Designing a minibinder against a SipL SPOCS domain-containing protein

The binder covers a surface made mostly of loops on a SipL SPOCS domain-containing protein from Bacillota: the N-terminal segment, a short arginine-bearing helix, and the largely hydrophobic stretch after it. The binder has 67 residues and meets this surface with its first two helices. Every structure and outcome described here is computed, not measured.

Target sequence, possibly one domain of the protein: MDYIINPIKMGGLVKKVSDNQIKVHLHGRLGVISIPKHLVIPCDNLQEGLETEFYFSYIQVVEDPYDYDSSDMITDHEISPCLLGGKISEVNDTAVKVEIINQLGTIAVPRRWVFTPVPLKEGQNIEFYFSCMQVSR

Starting binder: QSERSQELLKLFMINLKRVFEEKASEEERQLTIDDFYEFMKDEGLSEEMIEEYMELAKELIEEAANQ

Co-folded model of the target and the binder:
Amino acid sequence: MDYIINPIKMGGLVKKVSDNQIKVHLHGRLGVISIPKHLVIPCDNLQEGLETEFYFSYIQVVEDPYDYDSSDMITDHEISPCLLGGKISEVNDTAVKVEIINQLGTIAVPRRWVFTPVPLKEGQNIEFYFSCMQVSR
Amino acid sequence: QSERSQELLKLFMINLKRVFEEKASEEERQLTIDDFYEFMKDEGLSEEMIEEYMELAKELIEEAANQ
Repeated sequence: MDYIINPIKMGGLVKKVSDNQIKVHLHGRLGVISIPKHLVIPCDNLQEGLETEFYFSYIQVVEDPYDYDSSDMITDHEISPCLLGGKISEVNDTAVKVEIINQLGTIAVPRRWVFTPVPLKEGQNIEFYFSCMQVSR
Repeated sequence: QSERSQELLKLFMINLKRVFEEKASEEERQLTIDDFYEFMKDEGLSEEMIEEYMELAKELIEEAANQ
């Protein structure tokens, strides 16, 4: 495994289901992830209270973003981390919000979850590992 | 220690210093310290190396307190 930063297998609770998206609260009150329903396995019969499992890493600010390939996110088998890009959309006293490339979702995490040698700032490019979410219970 | 692991440790320590410089809550400060310890364990550092990095982190925290 030659990851830039090791993905962590995490759990979360589905807190809201809308027409096209779900909102997941990461266990340990780490953060909130919103993603399209088609990134959830299985994607039918989604409801509040389901538990999910997925890979997620610390987020790194980068100056030279790659041309990230999100096609590996779409799989109906064993979930696997994929390197994705995005941008910081908001920084406040408690959280950093990011928008993932290709409208794959949004993430809100504590400031400590975002690695950068410079002050956090809206508009910064970021990268991290992320997978589709698998319903576990 | 791989070259990648050393780079990540440097980034984590910069981030830890920033959390303390920004006067984050006591809870967030403690969570950051706990996360650093767990990160080093997950990267496979020996207990001796972990102790050395924890001492460096203490120095950075003291530096941040003088900001």

All mutations are in the binder. Each mutant is made from, and compared with, the working design, meaning the best one so far.

1. R4V is predicted to bind worse. Arg4, in helix 1, packs against target Ile4 and hydrogen-bonds to Asn6 and the Tyr3 backbone. Valine is short and has no side-chain donors, which may explain why the mutant has no reliable binding pose. The starting design stays.

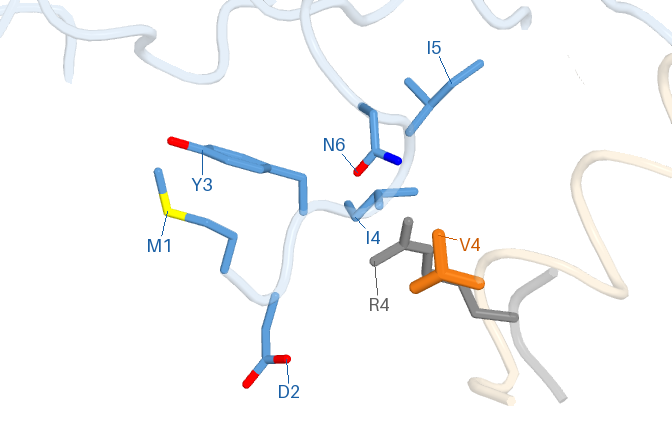
R4V overlaid on the earlier pose near target Tyr3, Ile4 and Asn6, with the old side chain gray, the new one orange and target residues blue. Dashes in these pictures mark polar contacts in a single prediction; the discussion ignores those that don't recur across predictions.

2. E7R/L8M/A24I is computed to be favorable and becomes the working design. Glu7 has no steady contact, whereas Arg7 hydrogen-bonds to the backbone of target Tyr3 and Ile4. Leu8 only grazes target Ile4 and Ile5, while the flexible Met8 packs on Ile5. In the binder's loop, Ile24 brushes target Asp93 and Arg111, where alanine has no lasting contact. Elsewhere, binder Asn15 gains a bond to the target's Thr116 backbone and binder Arg4 stops packing on Ile4. No one mutation can be credited.

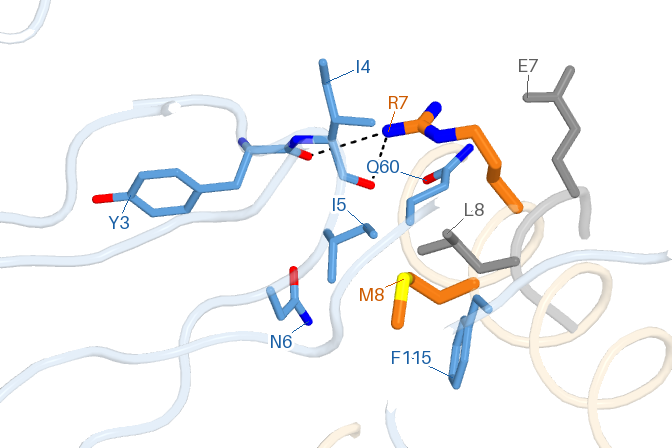
L8M and E7R beside target Tyr3, Ile4 and Ile5.

3. M8Q/E22Y/T32Y is expected to reduce affinity sharply and yields no dependable pose. It puts a polar amide where Met8 packs on target Ile5, removes the Glu22 salt bridge to target Arg111, and adds a large ring where Thr32 meets target Arg112. Any of these could contribute.

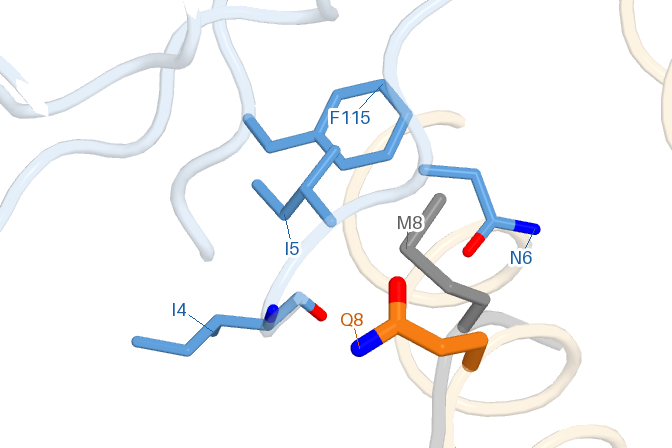
M8Q superimposed on the earlier pose, with target Ile5 and Asn6.

4. L31E is predicted to bind much worse, leaving the binder's placement uncertain. Leu31, in helix 2, packs against target Arg112. Glutamate might seem a natural partner for arginine, but binder Glu28 and Asp35 already flank this position, and a third acid may crowd the helix face with negative charge.

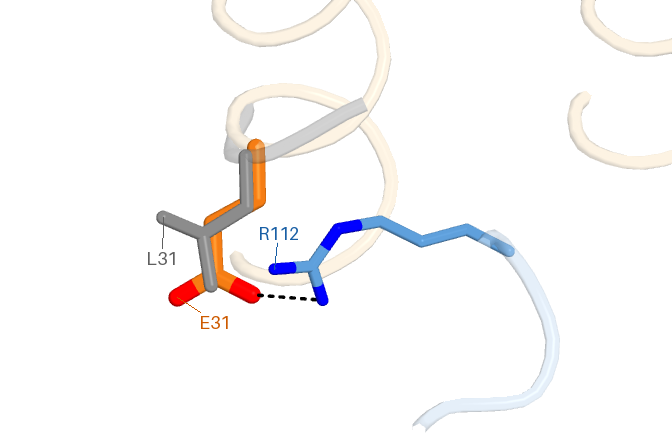
L31E next to target Arg112.

5. R18N/L31I/T32Y is computed to be strongly unfavorable, with no trustworthy pose. In the working design, Arg18 of helix 1 hydrogen-bonds to the backbone of target Arg111, Val114 and Thr116 and packs on Thr116 and Leu120. Asparagine is probably too short to span these sites, although the other two mutations also alter packing partners of target Arg112.

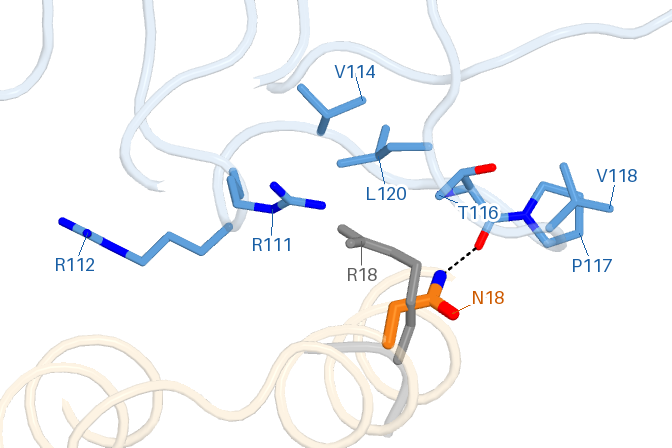
R18N among target Arg111, Val114, Thr116 and Leu120.

6. With E28L, the binder is predicted to bind far worse and has no clear pose. Glu28 both packs on target Arg112 and forms a salt bridge with it. Leucine cannot pair with the charge, suggesting that this end of helix 2 needs an acid near the arginine.

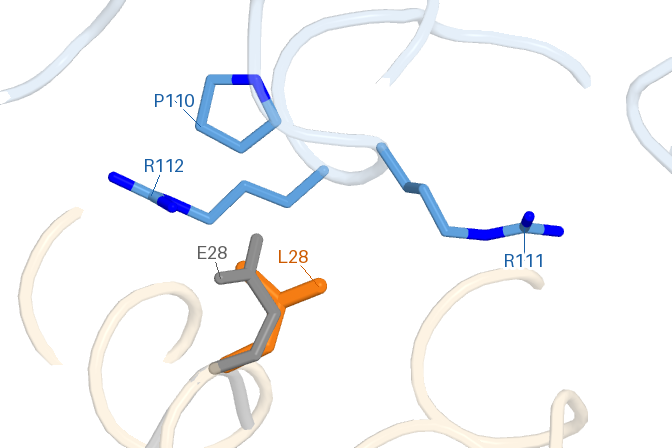
E28L placed on the earlier pose, near target Arg111 and Arg112.

7. V19I is expected to enhance affinity greatly and joins the working design. Val19 packs on target Arg112 alone, while isoleucine, one carbon larger, reaches Arg111 too. It probably fills space against the nonpolar stems of both arginines. Farther away, binder Arg4 gains packing on target Ile4 and Ile5, and binder Met8 on Asn6, while binder Arg7 loses its bond to the Tyr3 backbone.

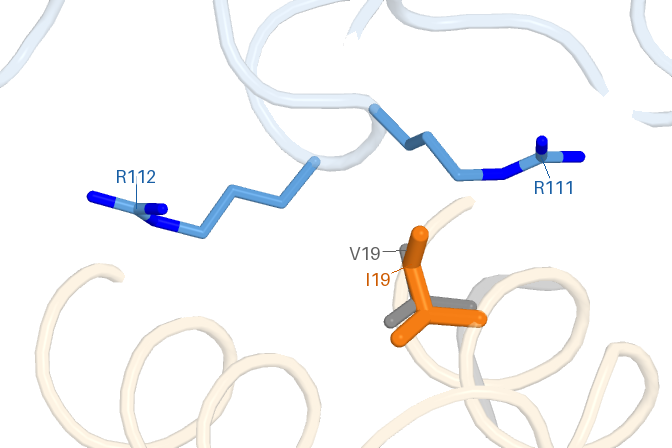
V19I with target Arg111 and Arg112.

8. L31V is computed to be highly unfavorable. Valine still packs on target Arg112, as leucine does. The losses are distant: binder Arg4 no longer packs on target Ile4 and Ile5, and binder Arg7 loses its bond to the Ile4 backbone. The shorter, branched side chain may shift how the binder sits, but the local contacts do not explain the result.

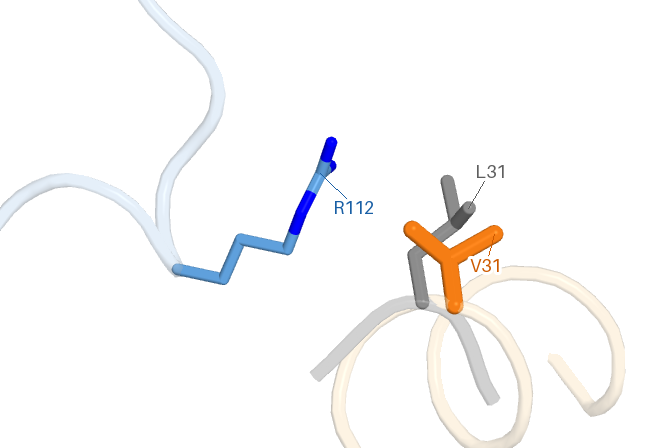
L31V beside target Arg112.

9. R7K/R18L/T32V is predicted to bind much worse and finds no convincing pose. Leucine cannot make the three-way backbone contact of Arg18, a plausible cause. However, lysine also replaces the Arg7 that bonds to and packs on target Ile4, and valine removes the Thr32 hydroxyl beside target Arg112.

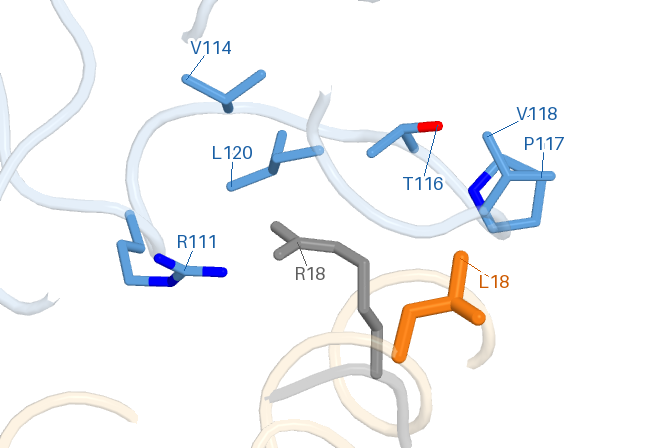
R18L overlaid on the earlier pose, with target Val114, Thr116 and Leu120.

10. A large drop in affinity is expected for R7E/N15E/D35E, whose pose is unresolved. Arg7 and Asn15 hydrogen-bond to the backbone of target Ile4 and Arg112 respectively, and glutamate cannot donate such bonds. Asp35 bonds to target Tyr58 and pairs with Arg112, so lengthening it may disturb that arrangement despite the conserved charge.

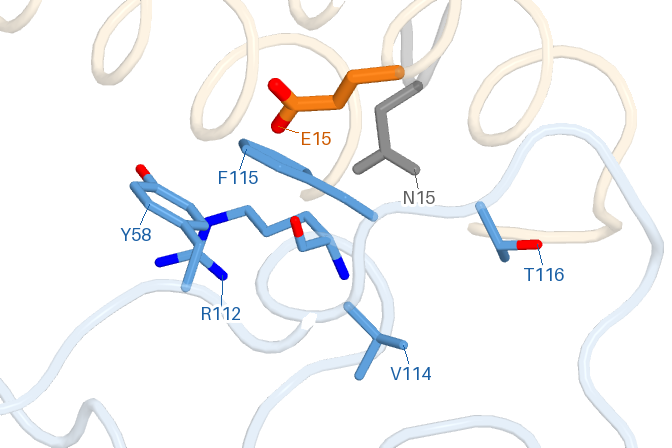
N15E set on the earlier pose, near target Arg112, Phe115 and Thr116.

11. R4K/F12I/R18L is computed to be very unfavorable, and no firm pose emerges. Arg4 lies along target Tyr3 through Asn6 and forms a salt bridge with Asp2; lysine keeps the charge but offers fewer hydrogen bonds. Isoleucine removes the Phe12 ring that packs on target Tyr58 and Phe115, and the backbone bonds of binder Arg18 are again forfeited.

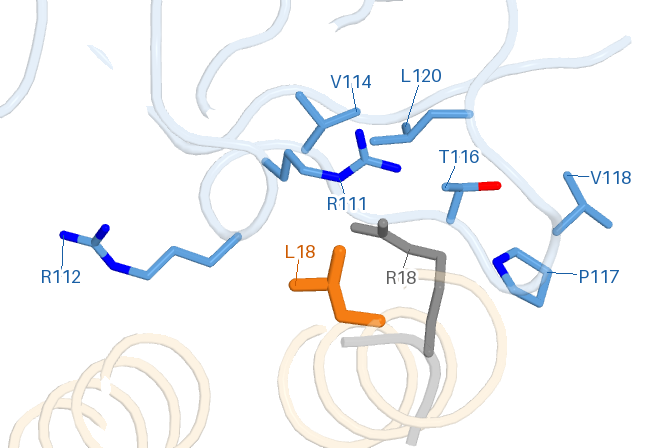
R18L superimposed on the earlier pose, among target Arg111, Val114 and Thr116.

12. R18Y/E28W/L31E is predicted to bind far worse, without a reliable pose. Glu28 at this stage bonds to the backbone of target Arg111 and Arg112 and forms a salt bridge with Arg112. Tryptophan adds bulk and removes that charge, though an acid replaces the Leu31 packing nearby. Tyrosine is unlikely to reproduce the backbone bonds of binder Arg18.

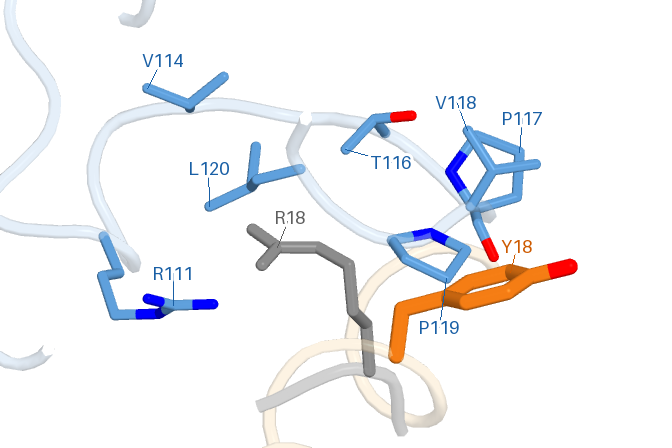
R18Y laid onto the earlier pose, with target Thr116, Pro117 and Leu120.

13. On its own, T32Y is expected to reduce affinity substantially. Tyrosine packs on target Arg112 as threonine does, and binder Leu11 gains contact with target Gln60. But binder Asn15 loses its bond to the Arg112 backbone, Ile19 loses target Arg111, and Arg4 loses target Ile4. The ring seems to push helix 1 out of position.

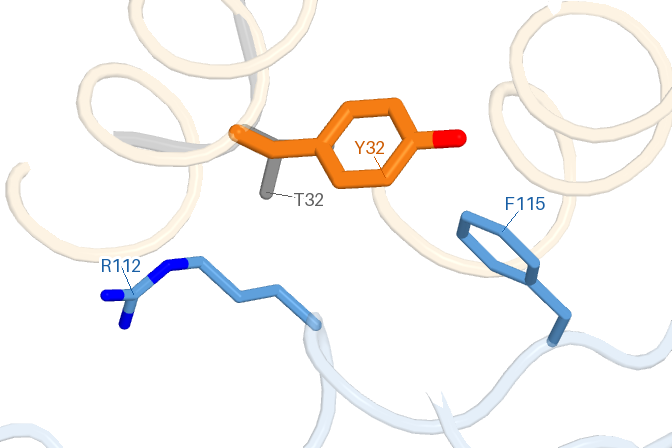
T32Y near target Arg112 and Phe115.

14. M8Y/F12Y/E22V is computed to be strongly unfavorable and has no settled pose. Met8 fits against target Ile5, Asn6 and Phe115, where a rigid ring may be awkward. Tyr12 brings a hydroxyl into the aromatic contact with target Tyr58 and Phe115, and Val22 cannot keep the salt bridge to target Arg111. Their effects cannot be separated.

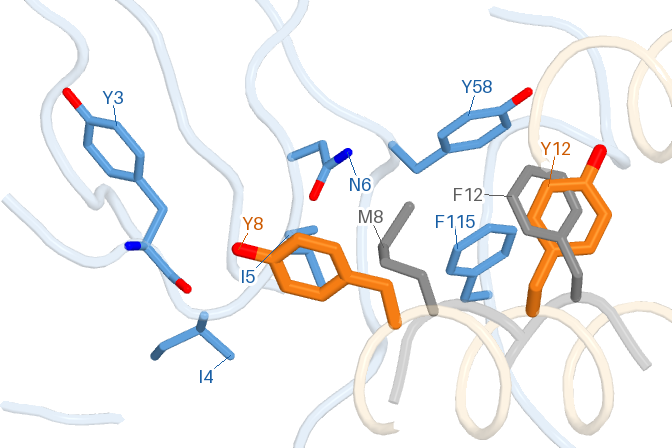
M8Y and F12Y overlaid on the earlier pose, with target Ile5, Tyr58 and Phe115.

15. The M8I/I19G/D35L mutant is predicted to bind much worse, with its placement in doubt. Glycine removes the Ile19 packing against both target arginines and tends to destabilize helices. Leucine cannot form the polar bonds of Asp35 to target Tyr58 and Arg112, and branched isoleucine may fit target Ile5 less well than Met8 does.

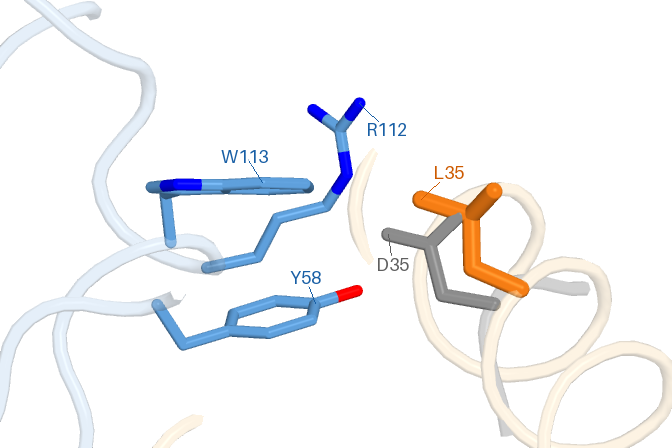
D35L placed on the earlier pose, beside target Tyr58 and Arg112.

16. N15K/E28R/L31Q is expected to reduce affinity severely, and no credible pose remains. Asn15, Glu28 and Leu31 all contact target Arg112. The mutant places two positive charges around that arginine, removes a salt bridge and makes a nonpolar contact polar, so repulsion is a likely contributor.

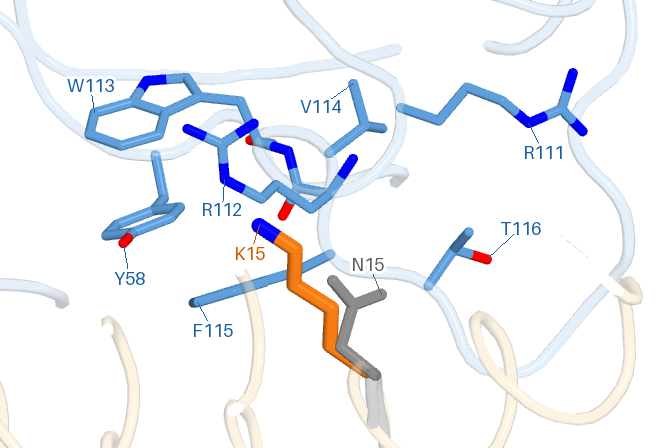
N15K superimposed on the earlier pose, near target Arg112 and Phe115.

17. T32V/D35E/F39I is computed to be highly unfavorable and lacks a dependable pose. All three mutations lie in helix 2, where Thr32 packs on target Arg112, Asp35 links target Tyr58 and Arg112, and Phe39 only skims target Asn6. The changes are chemically modest, so the size of the loss may reflect strict geometry or disturbed packing within the binder.

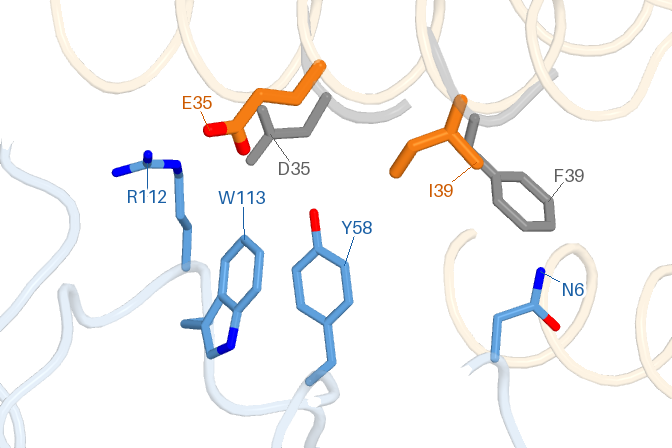
D35E and F39I overlaid on the earlier pose, with target Asn6, Tyr58 and Arg112.

18. S5T/E28L/L31E is predicted to bind better and becomes the working design. Leu28 gives up the polar bonds of glutamate but packs on target Arg111 and Arg112. Glu31 keeps leucine's packing on Arg112 and takes over the salt bridge. Binder position 5 has no steady contact before or after. E28L and L31E are each computed to be very unfavorable alone, so together they may compensate by relocating the acid. Those single mutants lack Ile19 and Thr5, however, so the comparison is imperfect.

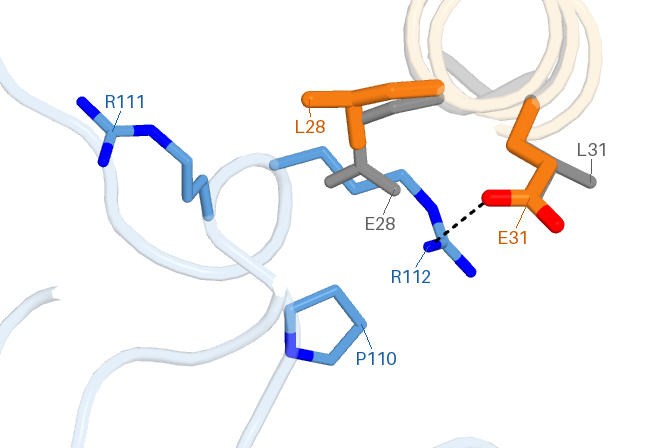
E28L and L31E beside target Arg111 and Arg112.

19. R18E/E22Y/D35S is expected to reduce affinity greatly and gives no reliable pose. Arg18 lies close to the like charge of target Arg111, but a glutamate there cannot donate arginine's backbone hydrogen bonds. The mutant also removes the salt bridges from Glu22 to target Arg111 and from Asp35 to target Arg112, so the cause is not isolated.

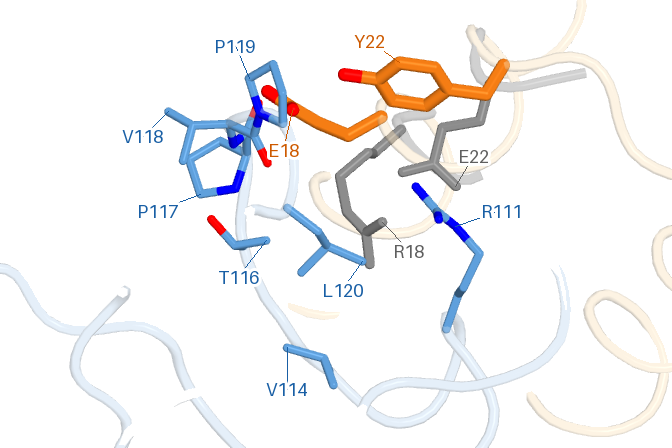
R18E and E22Y laid onto the earlier pose, with target Arg111, Val114 and Thr116.

The best design overall is mutant 18, which carries S5T/E7R/L8M/V19I/A24I/E28L/L31E. It is predicted to bind far better than the starting binder, and its interface is modelled with confidence.

Final binder: QSERTQRMLKLFMINLKRIFEEKISEELRQETIDDFYEFMKDEGLSEEMIEEYMELAKELIEEAANQ

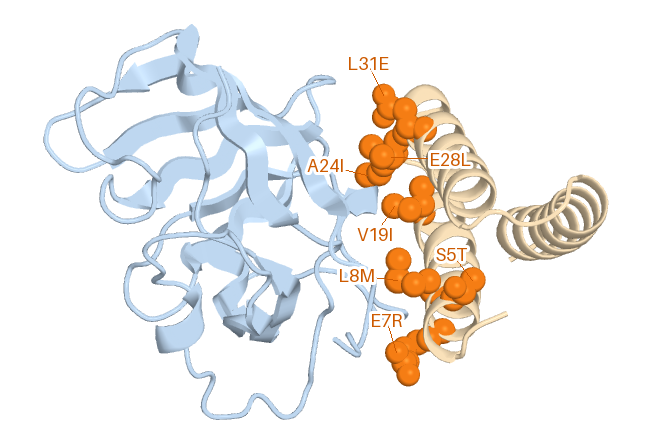
The whole final complex, with the target pale blue, the binder pale orange and side chains that differ from the start as orange spheres.

Around target Arg111 and Arg112, the predictions favor nonpolar packing combined with well-placed acids. Binder Ile19 gives the clearest single gain, and Ile24 and Leu28 add packing. Glu22 pairs with Arg111, while Glu31 and Asp35 pair with Arg112. An acid at either binder position 28 or 31 appears preferable to both or neither.

Along target Val114 to Leu120, the models favor backbone hydrogen bonds from binder Asn15 and Arg18, with Leu11 and Phe12 on target Phe115 and Ile14 on Pro117. Every mutant that replaces Phe12, Asn15 or Arg18 is predicted to bind far worse, though always with other mutations present. At the target's N-terminus, they favor long side chains: binder Arg4 and Arg7 for hydrogen bonds and packing, and Met8 against target Ile5.

The predictions argue against valine at binder positions 4 or 31, a bulky ring at 32 and, less directly, added positive charge beside target Arg112.